# Editing a nanobody against a Paraburkholderia NinX family phage protein

The target, a NinX family phage protein from Paraburkholderia: MYVDELKGAWLDYWVGRAEGDSNLKMPLESAPDRKYSSDAALAKPIIDRQRIYIGSICDAELGNQSIACIGETDGRHLPLSADCFCLGDTDLEAAMRCYVYRTYGPDVA

The starting nanobody, numbered sequentially along its chain: QVQLQESGGGLVQAGGSLRLSCAASGRTSILLVMGWFRQAPGKEREFVAAILWVDGDTYDADSVKGRFAISRDNAKNTVYLQMNSLKPEDTAVYYCAASYSWSRNWGVEDVRYWGQGTQVTVSS

Predicted structure:
Amino acid sequence: MYVDELKGAWLDYWVGRAEGDSNLKMPLESAPDRKYSSDAALAKPIIDRQRIYIGSICDAELGNQSIACIGETDGRHLPLSADCFCLGDTDLEAAMRCYVYRTYGPDVA
Amino acid sequence: QVQLQESGGGLVQAGGSLRLSCAASGRTSILLVMGWFRQAPGKEREFVAAILWVDGDTYDADSVKGRFAISRDNAKNTVYLQMNSLKPEDTAVYYCAASYSWSRNWGVEDVRYWGQGTQVTVSS
């Protein structure tokens, strides 16, 4: 699965793997217990620890999209020397995709 | 969801120049990176150059630094590769490449969309 297509239960699963969650099961029949991509209380410690910057971009056809990056920023806008970027429909989706991308690369088996 | 179409390849003598174009269509306005790879016969596809949507920063492979320049026209969703001081070693099929995600080590495995390729042949 490409990281830019991960959402919902599958995104939560791969974040849980990156976090080393115990008893983690593939979301074939049931969602993971920890919903990192929709629960800010679960996502925020990751965002803070990994220093994930979250911003928005505006597109004339798609409207606002969230963009997340890991790397050095000037604090005002998207960085010029970031290690990676990911997009998402929400801030948490973009941030958690960025964490998974940095951890596992662009394609998770 | 995204289609990439290259043009501008051809036969050129060593020391000459070519300009490749890649037009993107479909869901193009949030492609975070566009760039070029090349593949010579019997070799693996290798990175040539990339340009970021975010800030327009460019990245070049060492083998083409100072000779090739990537640029883009956002209004046309088109990237260009200006190739100068061409050498026989530059002979390859050149592929346009794009993705919605980017990393500092952006390479073949990171590319989400590929063009069909355009042949560049540099004669000695």
């Amino acid at each position: 699965m490409y990281v830019d297509e991960l959402k919902g239960a599958w995104l939560d699963y791969w974040v849980g793997r990156a976090e080393g969650d115990s008893n983690l099961k593939m979301p074939l029949e049931s969602a993971p217990d920890r919903k990192y991509s929709s629960d800010a209380a679960l996502a925020k410690p990751i965002i803070d620890r990994q220093r994930i910057y979250i911003g928005s971009i505006c597109d004339a056809e798609l409207g606002n999209q969230s963009i997340a990056c890991i790397g050095e920023t000037d604090g005002r806008h998207l960085p010029l020397s970031a290690d990676c970027f990911c997009l998402g429909d929400t801030d948490l989706e973009a941030a958690m995709r960025c964490y998974v991308y940095r951890t596992y690369g662009p394609d998770v088996a | 969801q995204v289609q990439l179409q290259e043009s501008g390849g051809g036969l050129v003598q060593a020391g000459g120049s070519l300009r490749l174009s890649c037009a993107a269509s479909g869901r193009t306005s949030i492609l975070l990176v566009m760039g070029w790879f090349r593949q010579a016969p019997g070799k693996e596809r290798e990175f040539v150059a990339a340009i970021l949507w975010v800030d327009g920063d460019t990245y070049d492979a060492d083998s083409v630094k100072g000779r090739f320049a990537i640029s883009r026209d956002n209004a046309k969703n088109t990237v260009y590769l200006q190739m100068n001081s061409l050498k026989p070693e530059d002979t390859a099929v050149y592929y346009c490449a794009a993705s919605y995600s980017w990393s500092r080590n952006w390479g073949v495995e990171d590319v989400r969309y590929w063009g069909q390729g355009t042949q560049v042949t540099v004669s000695s």

The site spanned the target's N-terminal residues Y2 to E5, helical Y101, and a largely hydrophobic strand surface including I57, I67, F85 and L87. The binder's CDR3 lay along target A82 to F85 and reached the N-terminus, while CDR1 and CDR2 sat on and beside the strands. Every structure and outcome here came from prediction, and none was measured in an experiment.

## Round 1: W102F

The CDR3 edit W102F was predicted to weaken binding. The tryptophan had covered target A82 to F85, pairing its backbone with F85. With the smaller ring, the binder could not be placed reliably, so the cause was unclear. The starting design remained the parent sequence.

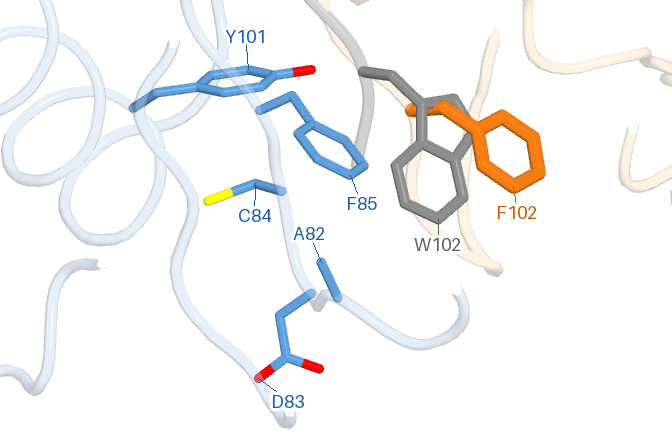
W102F laid onto the earlier pose near target A82 to F85, with the old side chain gray, the new one orange and target residues blue. Here and below, any dashes link polar atoms that lie close in one sampled model; the text counts only contacts that most of the models share.

## Round 2: I30R, S101Q and E109R

Together, I30R in CDR1 and S101Q and E109R in CDR3 were predicted to strengthen binding. Binder R30 kept the isoleucine's contact with target L62, gave up D59 and L87, and formed a salt bridge with D89. Where serine had packed only on target Y101, the longer glutamine also reached V3, D4 and C86. Binder R109 settled against target P106, which glutamate had only grazed.

Added positive charge plausibly suited this acidic target, but no single edit could be credited. All three entered the parent sequence.

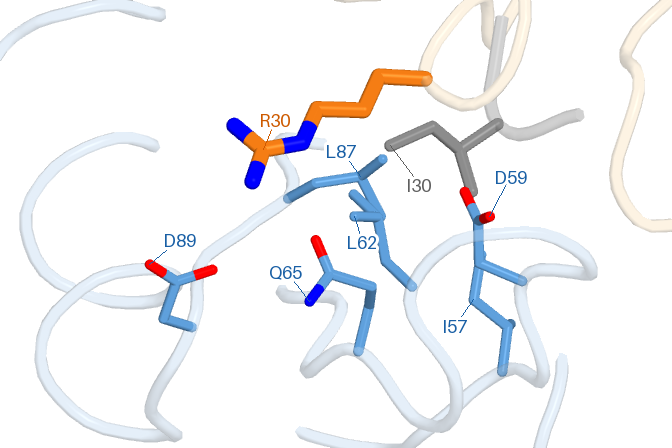
I30R among target D59, L62, L87 and D89.

## Round 3: D110V

D110V in CDR3 left predicted binding about the same. Valine could not keep the aspartate's hydrogen bond to target Y101, but binder Q101 gained one to the backbone of target P106, perhaps compensating. The edit was not kept.

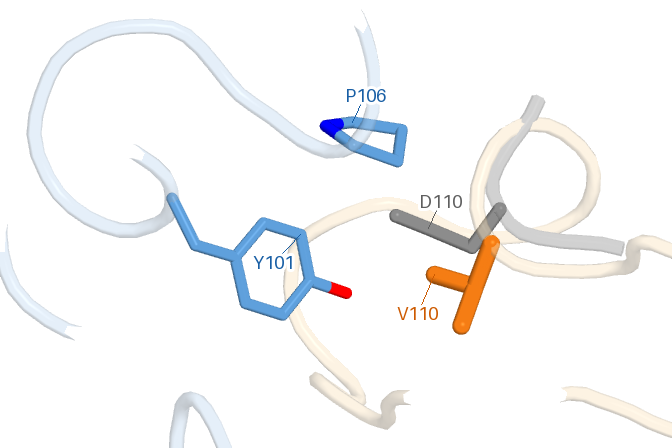
D110V beside target Y101 and P106.

## Round 4: D55V

Predicted binding hardly moved with D55V in CDR2. The aspartate had only brushed target L78 to L80, and valine found no lasting contact, suggesting that this edge position contributed little. The parent sequence stood.

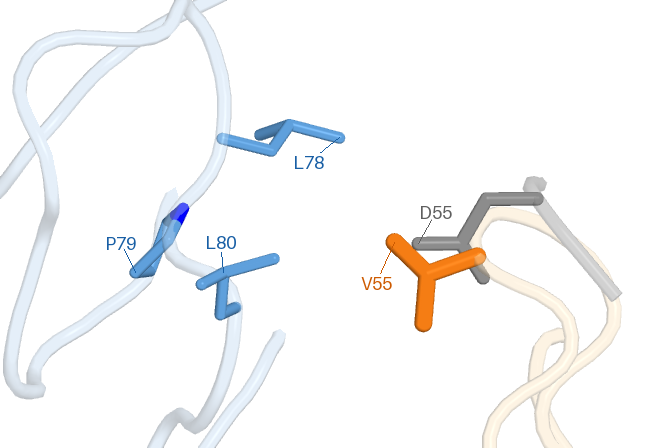
D55V near target L78, P79 and L80.

## Round 5: R112V

R112V in CDR3 was predicted to weaken binding severely. The arginine had lain against target Y2 and formed salt bridges with D4 and E5. Valine offered neither the reach nor the charge, which probably explained why no dependable pose remained. Arginine stayed.

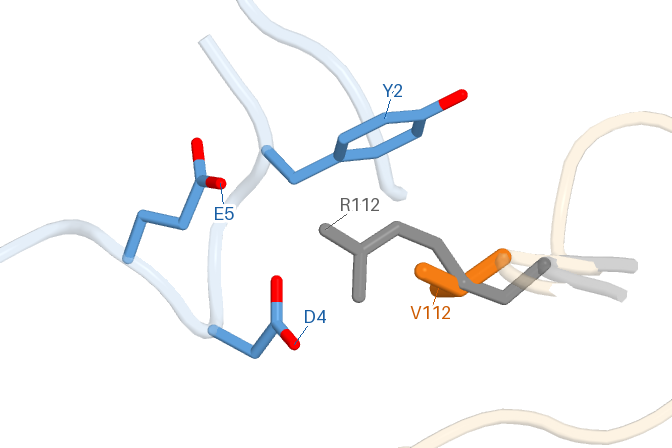
R112V with target Y2, D4 and E5.

## Round 6: S29K, Q101S and D110E

Combining S29K in CDR1 with Q101S and D110E in CDR3 weakened predicted binding. Binder S29 had been peripheral, whereas Q101 had packed on target V3, D4, C86 and Y101, and D110 had hydrogen-bonded to that tyrosine. Shortening the glutamine may have cost packing, but the pose was uncertain and blame could not be divided. The set was dropped.

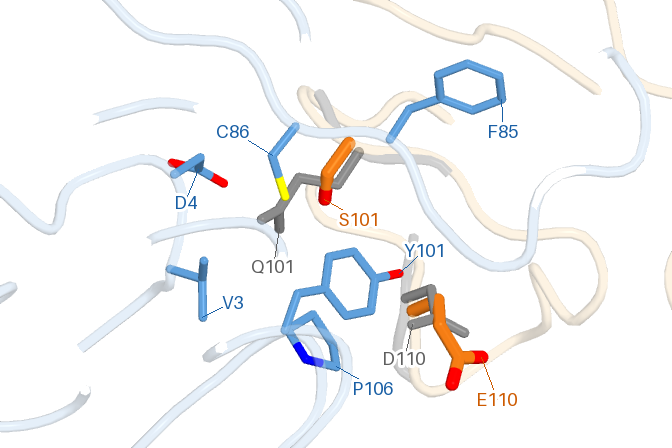
Q101S and D110E near target V3, D4, C86 and Y101.

## Round 7: R104K

The CDR3 edit R104K made no appreciable difference to predicted binding. Lysine preserved both the salt bridge and the backbone hydrogen bond with target D83, so either basic residue appeared to serve. The parent sequence kept arginine.

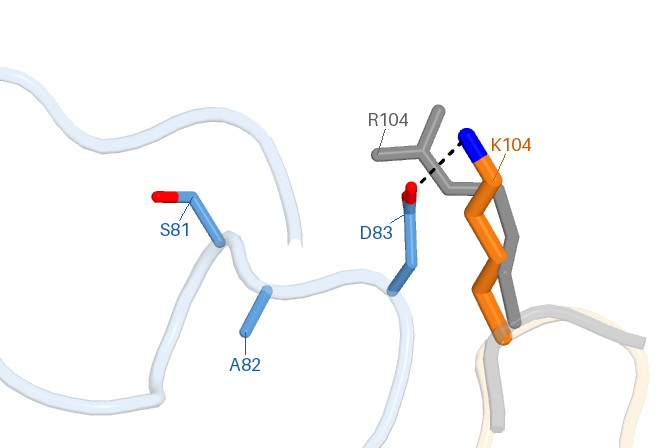
R104K beside target S81, A82 and D83.

## Round 8: Y100N, Q101S and R104Y

Much weaker binding was predicted for Y100N, Q101S and R104Y, all in CDR3. They removed the ring resting on target D4, the glutamine's reach and the charge facing target D83. No credible complex emerged to separate these losses, and all three edits were discarded.

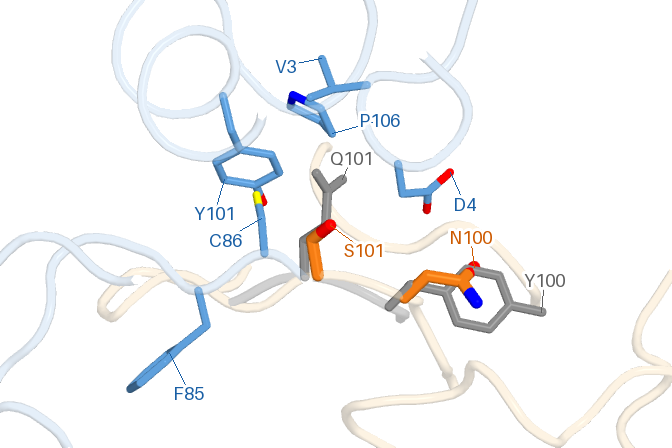
Y100N and Q101S near target V3, D4, C86 and Y101.

## Round 9: S103H and R109W

The CDR3 pair S103H and R109W was predicted to weaken binding. Histidine still packed on target C84 and Y101 but lost the serine's hydrogen bond to the tyrosine, while tryptophan made only glancing contact with target P106. Either change might have been responsible, and neither was kept.

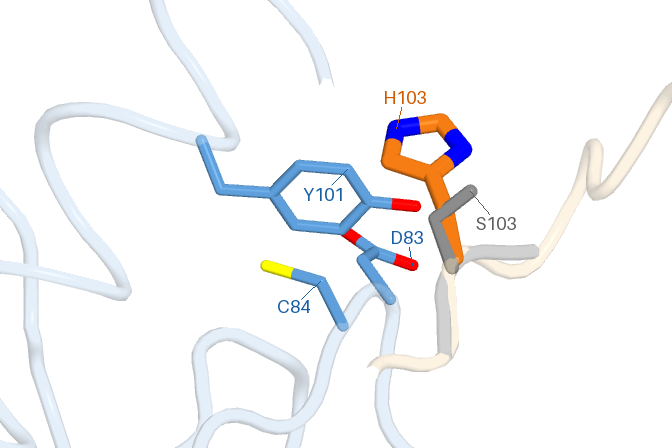
S103H beside target D83, C84 and Y101.

## Round 10: R109W

On its own, R109W also weakened predicted binding, so it could have accounted for the previous result. The arginine's packing on target P106 again faded, and binder L52 lost contact with target F85. A rigid indole seemed to fit this loop less well than a flexible, positive side chain. Arginine was retained.

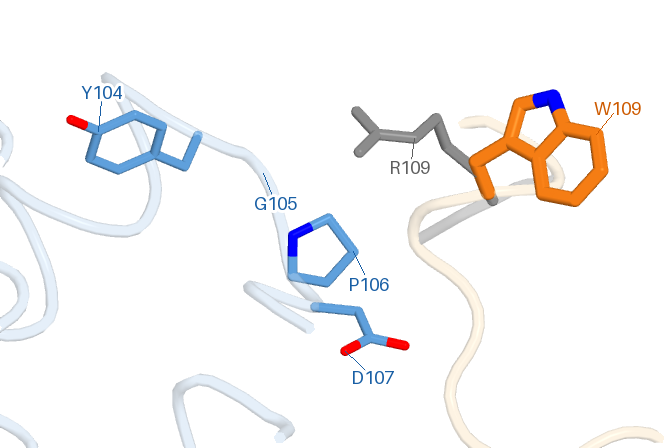
R109W along target Y104 to D107.

## Round 11: Q101S and R109G

Predicted binding fell sharply with Q101S and R109G in CDR3. These trimmed side chains that had reached the target's N-terminus and P106, and the binder no longer docked convincingly. Every return to serine at binder position 101 had fared poorly, though always alongside other edits. The parent sequence was unchanged.

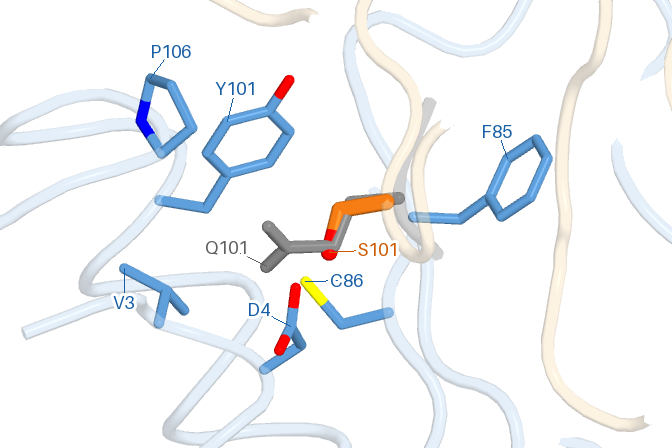
Q101S near target V3, D4, C86 and Y101.

## Round 12: S29R and R112E

S29R in CDR1 with R112E in CDR3 was predicted to weaken binding greatly. Binder S29 had merely skimmed target D59, E61 and L62, while R112E put a negative charge where arginine had paired with target D4 and E5. No reliable pose was found. Given round 5, losing that arginine was the likelier cause, and both edits were dropped.

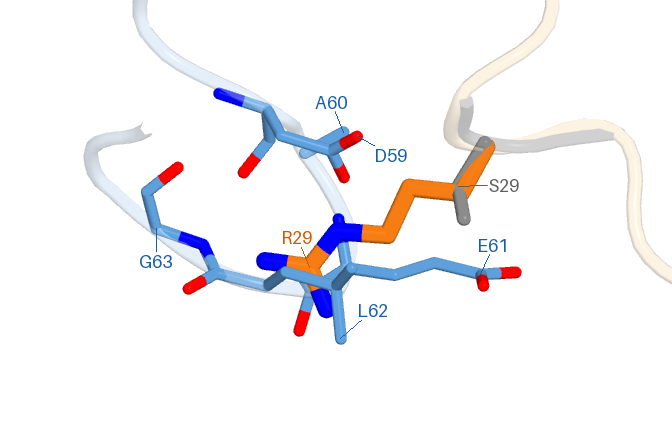
S29R laid onto the earlier pose beside target D59 to G63.

## Round 13: W102F

Tried again in CDR3, W102F was predicted to strengthen binding. Phenylalanine kept the packing and backbone hydrogen bond with target F85 and added backbone pairing with C84. The reversal from round 1 implied that the best ring depended on its surroundings: with the round 2 edits present, tryptophan's side chain already packed only on F85, so its extra bulk may have become dispensable. F102 joined the parent sequence.

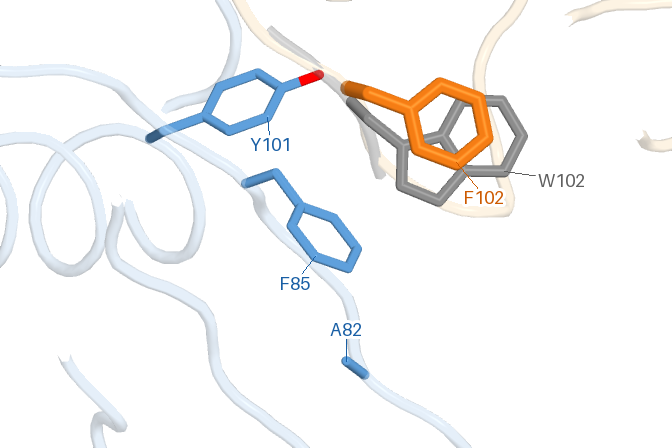
W102F with target A82, F85 and Y101.

## Round 14: L32S

A large loss of predicted binding followed L32S in CDR1. Leucine had packed on target F85 and L87, whereas serine reached only F85. A small polar group probably left this hydrophobic patch poorly covered, and a regained salt bridge between binder R104 and target D83 did not make up for it. Leucine stayed.

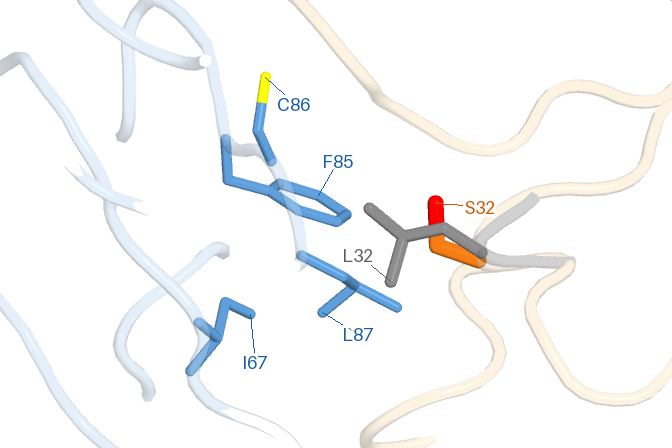
L32S facing target I67, F85 and L87.

## Round 15: F102H

F102H in CDR3 was predicted to weaken binding. Histidine kept the contacts with target F85 but lost the backbone hydrogen bond to C84. Its more polar ring may also have been a poorer partner for F85. The parent sequence kept phenylalanine.

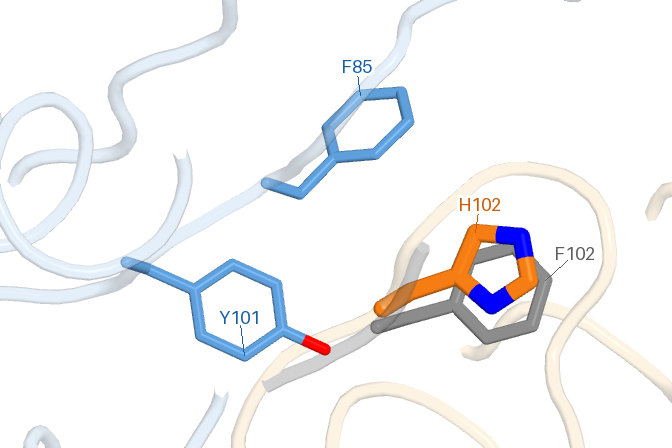
F102H beside target F85 and Y101.

## Round 16: R109G, D110S and R112Q

The CDR3 edits R109G, D110S and R112Q together weakened predicted binding markedly, leaving no trustworthy pose. Binder R109 had by then only grazed target P106, but D110 had hydrogen-bonded to target Y101 and R112 had paired with D4 and E5. Losing R112 might have sufficed, although it was not isolated here. None was kept.

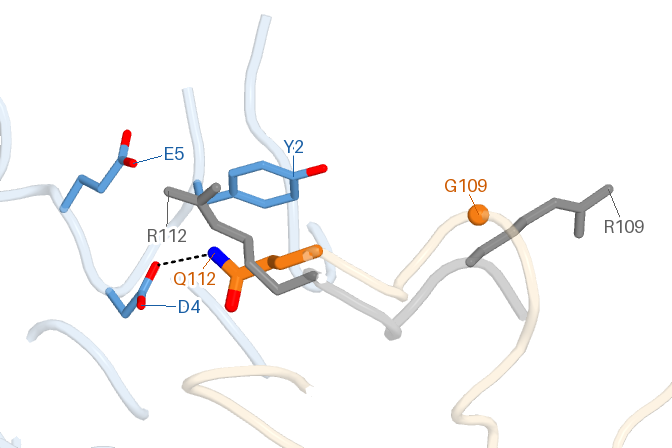
R112Q and R109G, with target Y2, D4 and E5.

## Round 17: W53L and D57N

W53L and D57N in CDR2 were predicted to strengthen binding. Neither position held a steady contact with the target before or after, so the contacts did not explain the gain. Both edits entered the parent sequence.

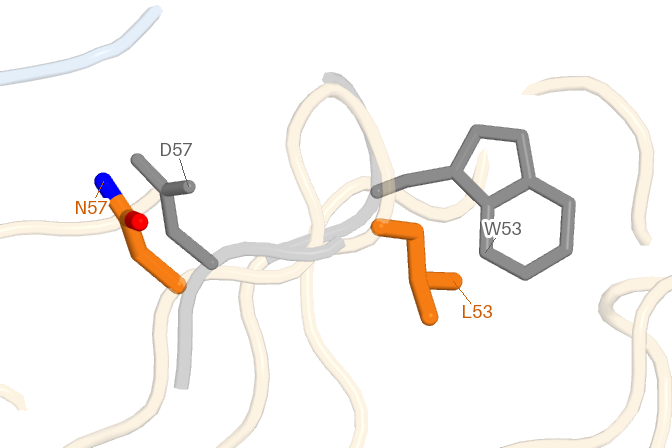
W53L and D57N, with no target residue close enough to draw.

## Round 18: S99G

Stronger binding was predicted for S99G in CDR3, and it was carried forward. Neither serine nor glycine made steady contact with the target, but nearby binder Q101 gained packing on target D4. Glycine's backbone freedom may have let the loop settle more closely.

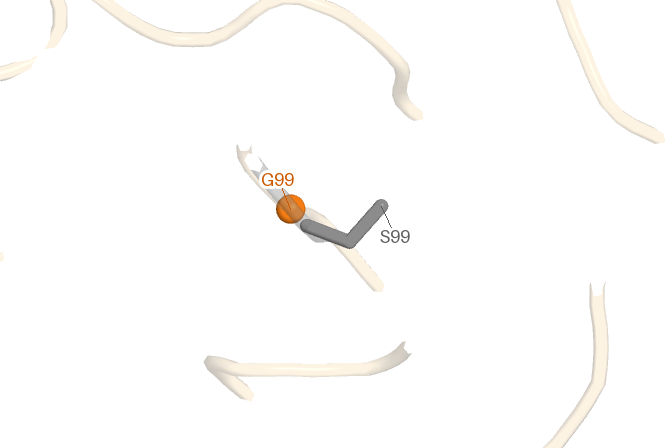
S99G, with no target residue close enough to draw.

## The final design

The best design carried I30R, W53L, D57N, S99G, S101Q, W102F and E109R. It had a confidently modelled interface and was predicted to bind far more strongly than the start.

Its sequence: QVQLQESGGGLVQAGGSLRLSCAASGRTSRLLVMGWFRQAPGKEREFVAAILLVDGNTYDADSVKGRFAISRDNAKNTVYLQMNSLKPEDTAVYYCAAGYQFSRNWGVRDVRYWGQGTQVTVSS

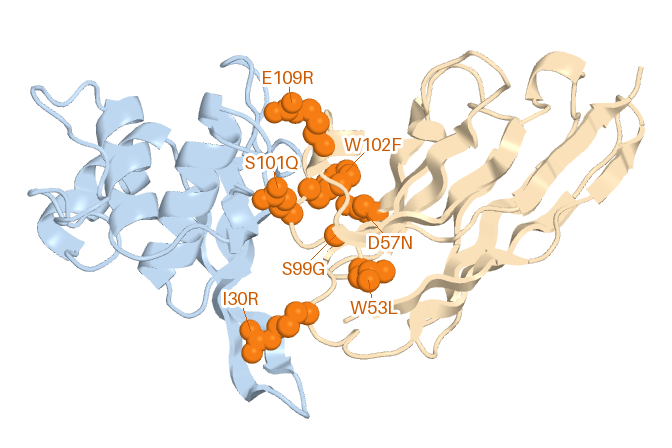
The final complex, with the target pale blue, the binder pale orange and side chains that differ from the start as orange spheres.

## What this target wants

The predictions favored a binder that combined positive charge at the acidic N-terminus with hydrophobic cover on the strands. The clearest needs were binder R112, against target Y2, D4 and E5, and binder L32, on target F85 and L87. At binder position 102 they favored a hydrophobic aromatic ring on target F85, with backbone pairing along that strand. Phenylalanine was preferred only in the later background.

Around these, the favored design used binder Q101 to span target D4, Y101 and P106, binder S103 to hydrogen-bond with target Y101, and binder R109 to pack on P106 and pair with D107. The evidence for Q101 and S103 came only from combined edits. Arginine or lysine served at binder position 104, facing target D83, and positions 55 and 110 tolerated valine.

The predictions argued against replacing binder R112, putting a small polar residue at 32, or using histidine at 102 or tryptophan at 109. They also favored some CDR edits that made no steady contact with the target, so those positions were worth exploring too.